Designing a nanobody against a bacterial ribosomal subunit interface protein

Target, the ribosomal subunit interface protein: MHIEVSTDNTIQGAEDVRRTVTEVLESKLAPLASRITRIEAHISDENADKGGAADKRCVLEARVRGREPVVVRHNDETVRSAIIEAGNKLRAALDREIGKLDDRN

Starting nanobody: ELQLVESGGGLVQAGGSLTVSCAASGDISGISIMGWSRQAPGKERELVAEIFSSGATDYADTVKGRFTISRDNAKNTLYLQMNSLKPEDTAMYYCAARQISGGLQSSIHWGQGTQVTVSG

In silico complex, binder last:
């Protein structure tokens, strides 16, 4: 499972952000890792000058073996919370798709 | 350099339809996400729709089911088909592209915008 992380120029601590994304996604997606070929994570601050409510954005795109890609997004007050909640949404979306296939077999 | 030029805006009656276009030219390498945002007078710019290089799409809740984003890779042109338009959709519509350069840093590029006005 390849994880690629990009940040826009408003995000400080890009290396820490990349580490956090990698750790969160590897932990949450470990049971599904054989089904996922690639994850792209895009982290941005949509209102850096103003700070405040829910302006840190995490977008996750997962390319699933033999299926269409899955995209989720989450905005939150902190970069870490945006990553964690986007990861939860991605796991839930993948469980639904992969669970359907496993139930059929 | 990457350049984005929007077109197709105009005046339309509520309930009507309109398609806006965005032509990309110049250095189009490394584009990972393209999308549309809009800004009404006195309001902050808000995301409307995005399309990924994989073809995956995402929409704001306020336009889901009414708007469709699409991309013609042969023409390097992004489209937004807007149906069931409401006066609340009145805004300047901006094309945006996220371009990734070496080292996984991204930059966002904006067009000049095209005005959409929904009357009625």
């Amino acid at each position: 499972m390849h994880i690629e992380v990009s940040t826009d120029n408003t995000i400080q601590g890009a290396e820490d952000v990349r580490r956090t994304v990698t750790e969160v996604l590897e932990s949450k997606l470990a049971p599904l890792a054989s089904r996922i070929t690639r994850i792209e994570a895009h982290i941005s601050d949509e209102n850096a000058d103003k700070g405040g409510a829910a302006d840190k954005r995490c977008v996750l795109e997962a390319r699933v073996r033999g299926r269409e890609p899955v995209v989720v997004r989450h905005n939150d007050e902190t970069v870490r919370s945006a990553i964690i909640e986007a990861g939860n949404k991605l796991r839930a979306a993948l469980d639904r798709e992969i669970g359907k296939l496993d139930d059929r077999n | 350099e990457l350049q984005l030029v929007e077109s197709g805006g105009g005046l339309v009656q509520a309930g009507g339809s309109l398609t806006v276009s965005c032509a990309a030219s110049g250095d189009i390498s490394g584009i990972s996400i393209m999308g549309w945002s809009r800004q009404a007078p006195g309001k902050e710019r808000e995301l409307v729709a995005e399309i990924f290089s994989s073809g995956a799409t995402d929409y704001a809740d306020t336009v889901k089911g009414r708007f469709t984003i699409s991309r013609d890779n042969a023409k390097n042109t992004l489209y937004l088909q807007m149906n069931s338009l409401k006066p609340e959709d009145t805004a300047m519509y901006y094309c945006a592209a996220r371009q990734i350069s070496g080292g996984l840093q991204s930059s966002i590029h904006w067009g000049q915008g095209t005005q959409v006005t929904v009357s009625g």

The site lies mostly on the target's strands. Binder Phe52 in CDR2 rests on target Val59, Glu61 and Val71, while CDR1 meets target His42 and CDR3 pairs with the backbone of target Thr7. Binder Glu44, Glu50 and Asp58 form salt bridges with target Lys50, Arg57 and Arg73, respectively.

All structures and binding changes here are computed, not measured. Numbering is sequential along each chain. Every mutation is in the binder, and each trial is compared with the parent, the best design so far.

Q: Should I expect p.Phe52Lys + p.Ser106Tyr to boost binding?

A: No, expect a decline. No reliable bound structure emerges. Lysine puts a charge where Phe52 covers two target valines, and tyrosine adds bulk beside target Thr7, so either could be responsible.

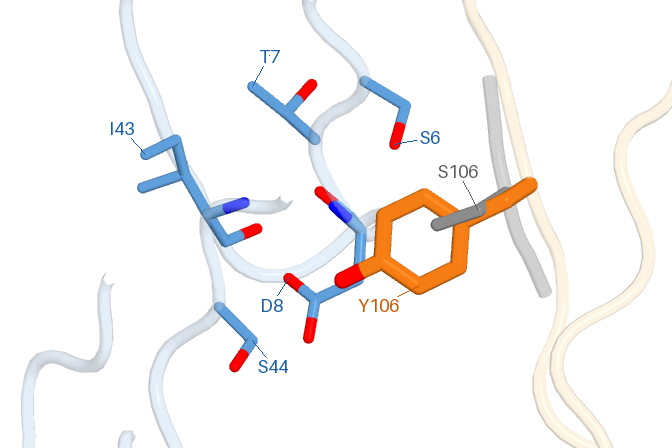
Mutation p.Ser106Tyr, overlaid on the parent's pose, with the old side chain gray, the new one orange and target residues including Thr7, Asp8 and Ile43 blue. Throughout, dashed lines are the polar contacts of just the one model drawn; only those that persist from model to model count as bonds in the text.

Q: Predict the outcome of p.Phe52Trp + p.Asp58Gln on complex formation.

A: Complex formation is predicted to be disfavoured. The new contacts are uncertain, but tryptophan may be too large for the valine patch, and glutamine lacks the charge that pairs Asp58 with target Arg73.

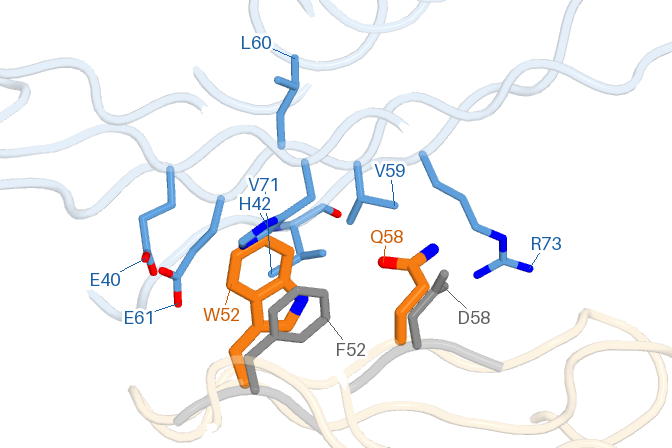
Mutations p.Phe52Trp + p.Asp58Gln with target Val59, Glu61, Val71 and Arg73.

Q: What does p.Ser32Val do to the binder's affinity?

A: Nothing meaningful; predicted affinity holds steady. Valine rests against target His42, which serine only grazes, and binder Leu104 gains contact with target Ala14 and Arg18. These additions bring no clear benefit, so the parent stays.

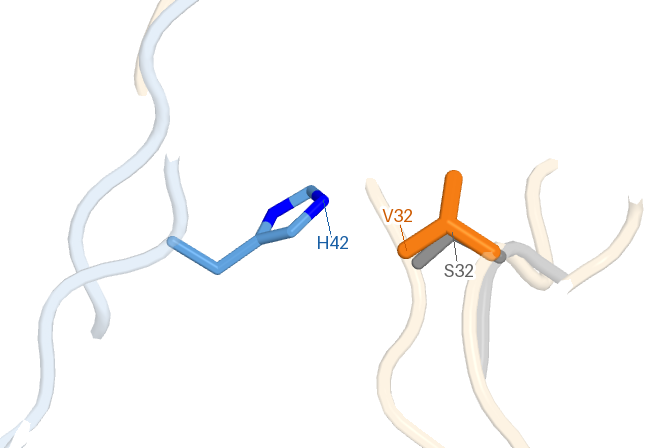
Mutation p.Ser32Val beside target His42.

Q: Should I expect p.Ser54Leu + p.Ser106Gln to boost binding?

A: Yes, a boost is predicted, and both mutations enter the parent. Where Ser54 hydrogen-bonds to target Glu61, leucine spreads over target Glu40, Glu61, Ala62, Arg63 and Pro69. The binder backbone at positions 53 to 55 now bonds to that same Glu61, and Ser53 to target Glu40. Gln106 keeps the backbone pairing with target Thr7, lies against target Asp8 and bonds to the backbone of target Ile43. Either mutation, or both, could supply the gain.

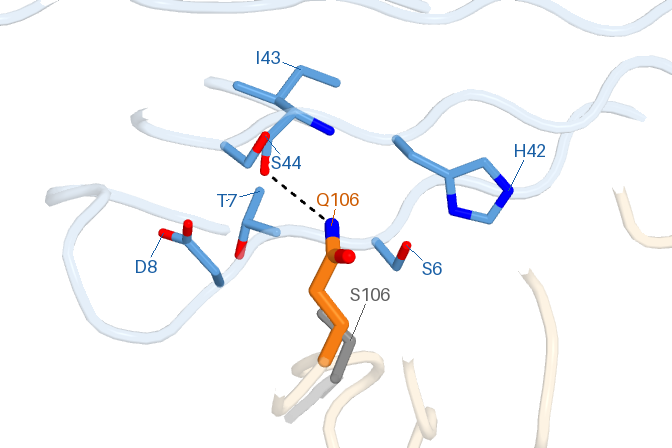
Mutation p.Ser106Gln with target Thr7, Asp8 and Ile43.

Q: Predict the outcome of p.Leu54Ser + p.Gln105Val on complex formation.

A: It is predicted to be disfavoured. Serine bonds to target Glu61 again, but leucine's broad contact and the hydrogen bonds from binder Ser53 and Gly55 disappear. Valine preserves the contact with target Asn9, making position 54 the likelier cause.

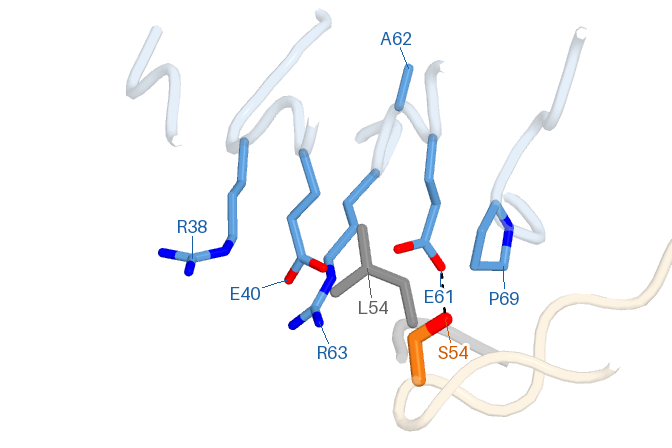
Mutation p.Leu54Ser with target Glu40, Glu61 and Pro69.

Q: What does p.Arg98Tyr do to affinity?

A: It lowers predicted affinity. Arginine's salt bridge with target Glu46 gives way to a glancing contact with target Arg57, and binder Leu104 leaves target Val5 and Ser6. A new bridge from binder Glu50 to target Arg73 apparently cannot compensate.

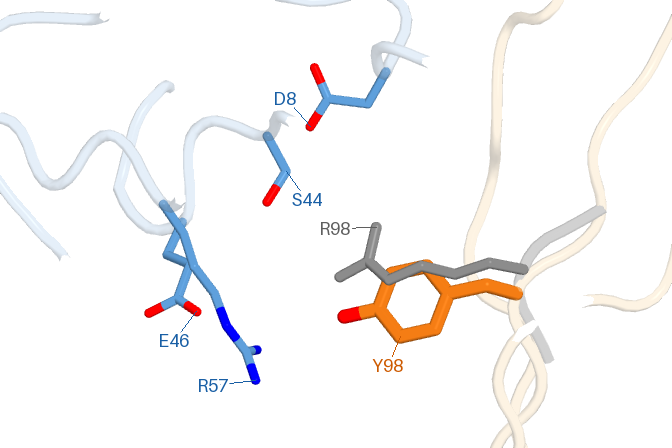
Mutation p.Arg98Tyr with target Asp8, Glu46 and Arg57.

Q: Should I expect p.Leu54Lys to boost binding?

A: No, expect a steep decline. The variant cannot be placed on the target with confidence. Although target Glu40 and Glu61 are nearby, so are target Arg38 and Arg63, and this surface seems to suit a branched nonpolar group better than a flexible positive one.

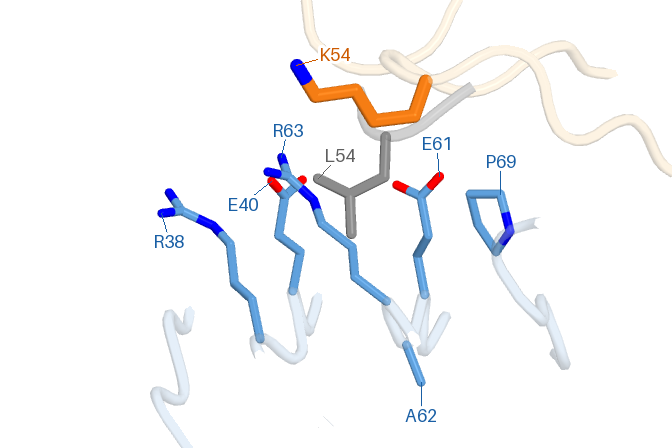
Mutation p.Leu54Lys with target Arg38, Glu40, Glu61 and Arg63.

Q: Predict the outcome of p.Leu54Asn + p.Thr57Ile on complex formation.

A: It is predicted to be strongly disfavoured. There is no dependable structure to inspect. Since Thr57 only brushes target Val71, replacing the well-packed leucine with a polar amide is the more plausible cause.

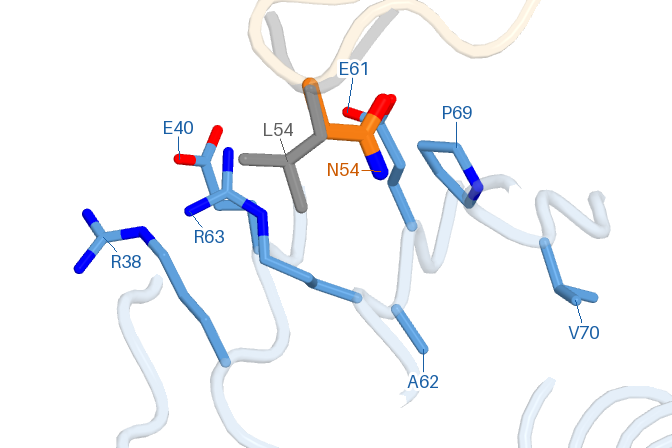
Mutation p.Leu54Asn, overlaid on the parent's pose, with target Glu40, Glu61 and Pro69.

Q: What does p.Ile33Leu + p.Ile100Glu do to affinity?

A: It lowers predicted affinity. The isoleucines lie against target His42 and Ser6, respectively, and neither replacement holds a steady contact. Binder Leu104 and Gln105 also lose contacts with target Val5, Ser6 and Asn9, suggesting that CDR3 shifts, at a cost that gains elsewhere do not cover.

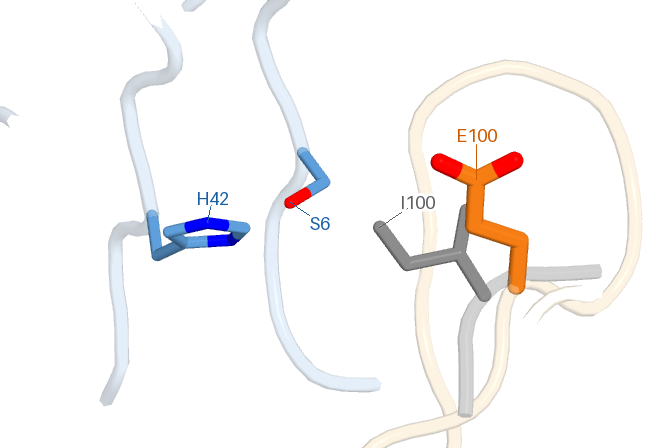
Mutation p.Ile100Glu with target Ser6 and His42.

Q: Should I expect p.Phe52Glu + p.Leu104Met to boost binding?

A: No, expect a large decline. The bound arrangement is unresolved, but glutamate would remove the ring from the valine patch and might repel target Glu61. Methionine may also disturb Leu104's seat along target Glu4, Val5 and Ser6.

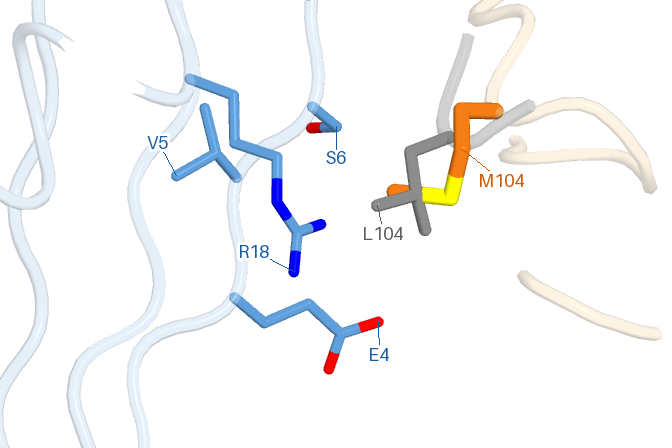
Mutation p.Leu104Met, overlaid on the parent's pose, with target Glu4, Val5 and Ser6.

Q: Predict the outcome of p.Ile33Leu alone on complex formation.

A: It is predicted to be disfavoured. Leucine hardly reaches target His42, so isoleucine's branching appears to matter. CDR3 again loses contacts with target Val5, Ser6 and Asn9 while gaining others, showing that this rearrangement does not require a mutation at position 100.

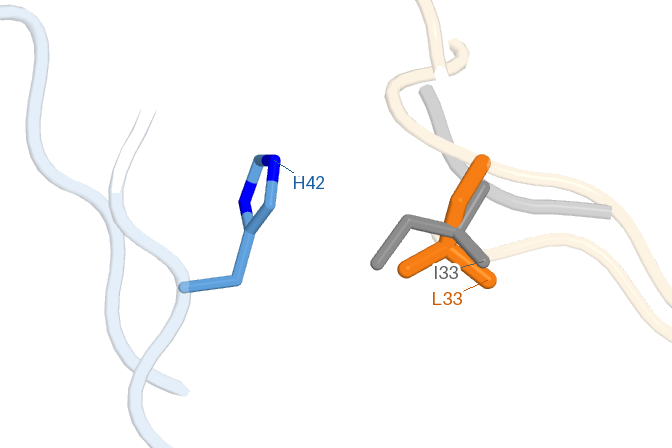
Mutation p.Ile33Leu beside target His42.

Q: What does p.Leu54Ser + p.Ala56Ser do to affinity?

A: It lowers predicted affinity. Position 54 retains only target Pro69, while position 56 keeps target Val71 but loses target Glu61 and Pro69. The hydrogen bonds from binder Ser53 and Gly55 vanish too, suggesting that nonpolar packing holds this loop in place.

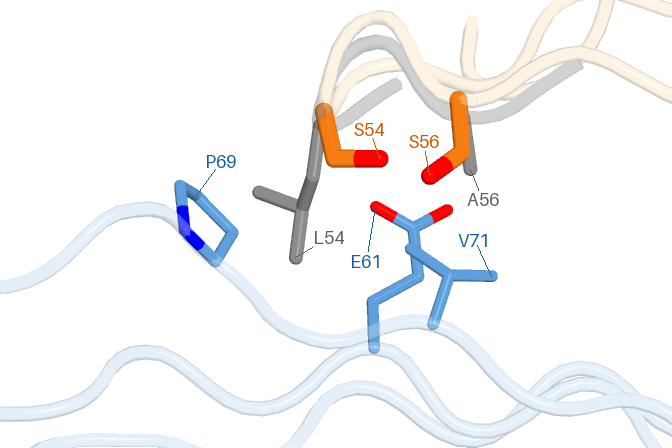
Mutations p.Leu54Ser + p.Ala56Ser, with the parent overlaid on the new pose, near target Glu61, Pro69 and Val71.

Q: Should I expect p.Glu50Tyr + p.Leu54Thr to boost binding?

A: No, expect a sharp decline. No convincing complex emerges. Tyrosine cannot reproduce Glu50's salt bridge with target Arg57, and threonine probably covers less surface than leucine, but their effects cannot be separated.

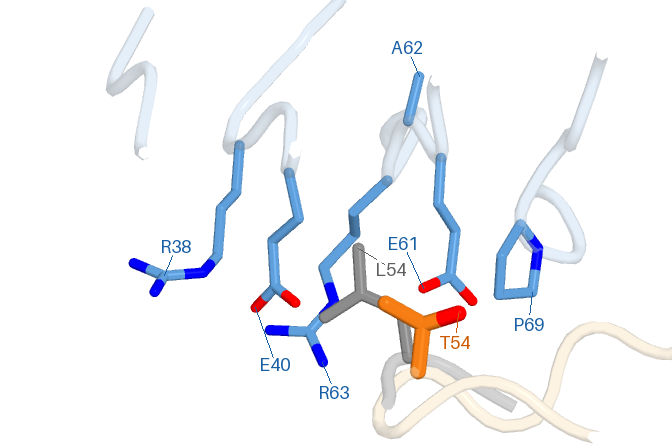
Mutation p.Leu54Thr, overlaid on the parent's pose, with target Glu40, Glu61 and Pro69.

Q: Predict the outcome of p.Thr57Trp + p.Leu104Asn on complex formation.

A: It is predicted to be favoured, and this variant becomes the parent. Asparagine keeps leucine's backbone pairing with target Thr7 and adds a hydrogen bond to the backbone of target Val5, a natural partner for an amide. Tryptophan, like threonine, only skims target Val71. The contacts point to Asn104, although neither mutation is tested alone.

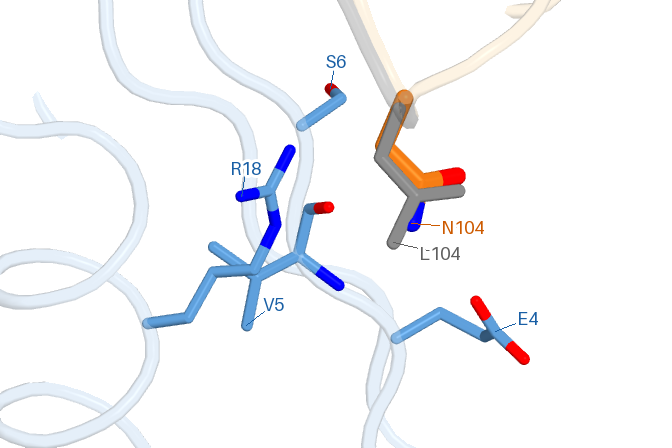
Mutation p.Leu104Asn with target Glu4, Val5 and Ser6.

Q: What does p.Phe52Arg + p.Arg98Tyr do to affinity?

A: It greatly lowers predicted affinity. The geometry is uncertain, but the pair puts a charge at the valine patch and removes the bridge to target Glu46. Any relief of repulsion between binder Arg98 and target Arg57 seems insufficient.

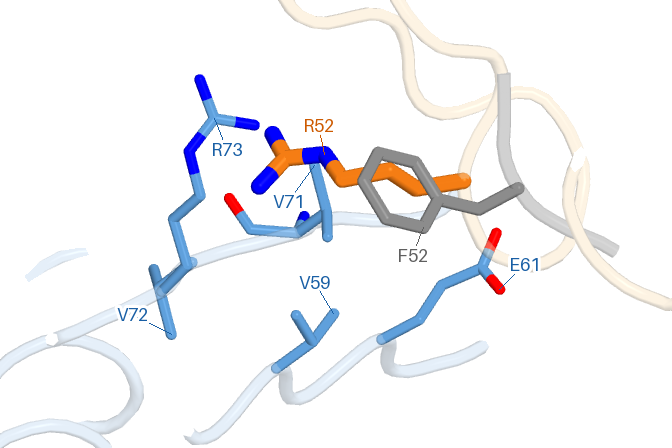
Mutation p.Phe52Arg, overlaid on the parent's pose, with target Val59, Glu61, Val71 and Arg73.

Q: Should I expect p.Ser32Ile to boost binding?

A: Yes, a boost is predicted, and Ile32 joins the parent. It settles against target His42, which serine scarcely meets, although binder Ile100 and Asn104 lose packing against target Ser6 and Val5, respectively. Valine reaches the same histidine without benefit in an earlier parent, so isoleucine's extra carbon or the changed background may make the difference.

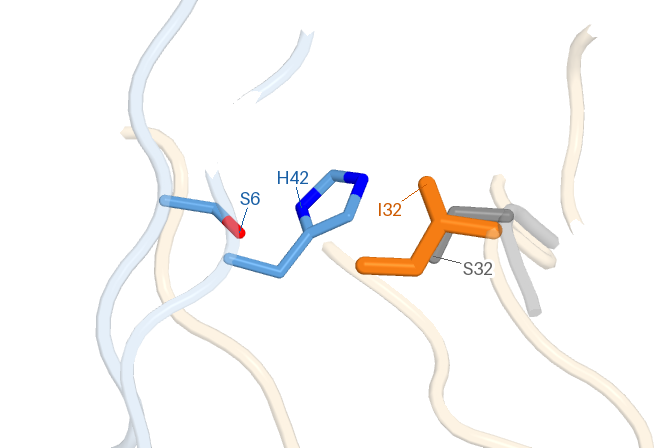
Mutation p.Ser32Ile with target Ser6 and His42.

Q: Predict the outcome of p.Leu54Ser + p.Asn104Tyr on complex formation.

A: It is predicted to be disfavoured. Serine keeps only target Pro69, and binder Ser53 loses its hydrogen bonds. Tyrosine retains the backbone pairing with target Thr7 but gives up asparagine's bonds to target Glu4 and Val5. Binder Ile33 also leaves target His42, so several losses may contribute.

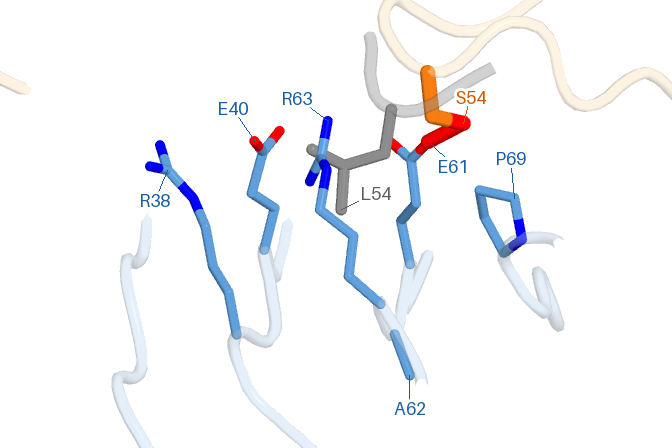
Mutation p.Leu54Ser with target Glu40, Glu61, Arg63 and Pro69.

Q: What does p.Ile108Lys do to affinity?

A: It raises predicted affinity, and the mutation is kept. Isoleucine has no lasting target contact, whereas the long, positive lysine forms a salt bridge with target Glu46, which probably explains the gain.

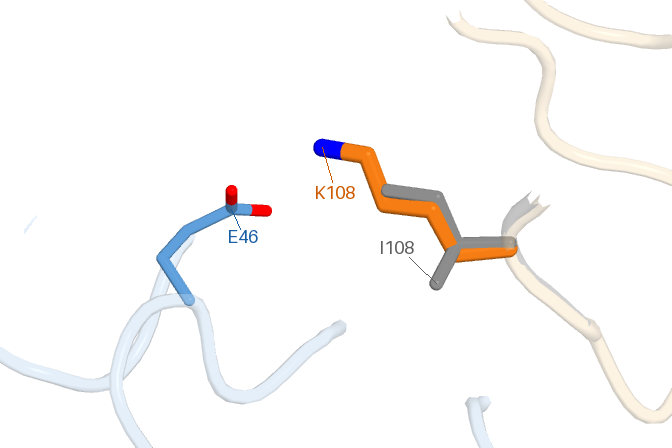
Mutation p.Ile108Lys beside target Glu46.

The best design carries p.Ser32Ile + p.Ser54Leu + p.Thr57Trp + p.Leu104Asn + p.Ser106Gln + p.Ile108Lys. It has a confidently modelled interface and is predicted to bind far better than the starting nanobody.

Its sequence: ELQLVESGGGLVQAGGSLTVSCAASGDISGIIIMGWSRQAPGKERELVAEIFSLGAWDYADTVKGRFTISRDNAKNTLYLQMNSLKPEDTAMYYCAARQISGGNQQSKHWGQGTQVTVSG

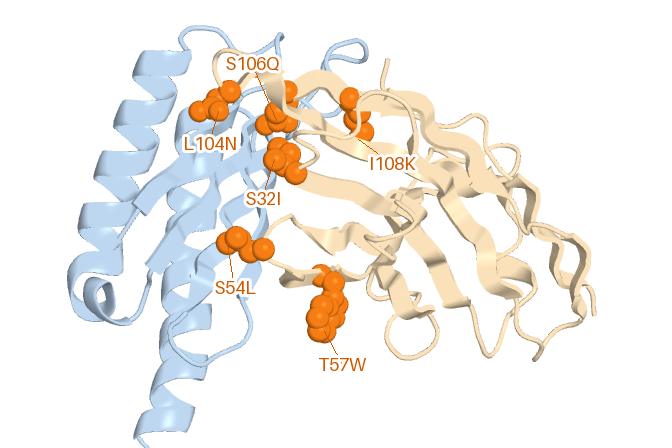
The whole final complex, with the target pale blue, the binder pale orange and side chains that differ from the start as orange spheres.

The predictions favour a binder with closely fitting nonpolar side chains: Phe52 over target Val59 and Val71, Leu54 and Ala56 around target Pro69, and isoleucines at 32 and 33 against target His42. Hydrogen bonds accompany this packing, from the CDR2 backbone to target Glu61 and from amides at binder positions 104 and 106 to the target's backbone. Charges are best matched locally, with binder Glu44, Glu50 and Asp58 facing target Lys50, Arg57 and Arg73, and binder Arg98 and Lys108 facing target Glu46.

Single mutations argue against leucine at binder position 33, lysine at 54 and tyrosine at 98. Paired mutations suggest, less directly, that the predictions also disfavour replacing Phe52, putting other polar residues at 54, or removing the acids at 50 and 58.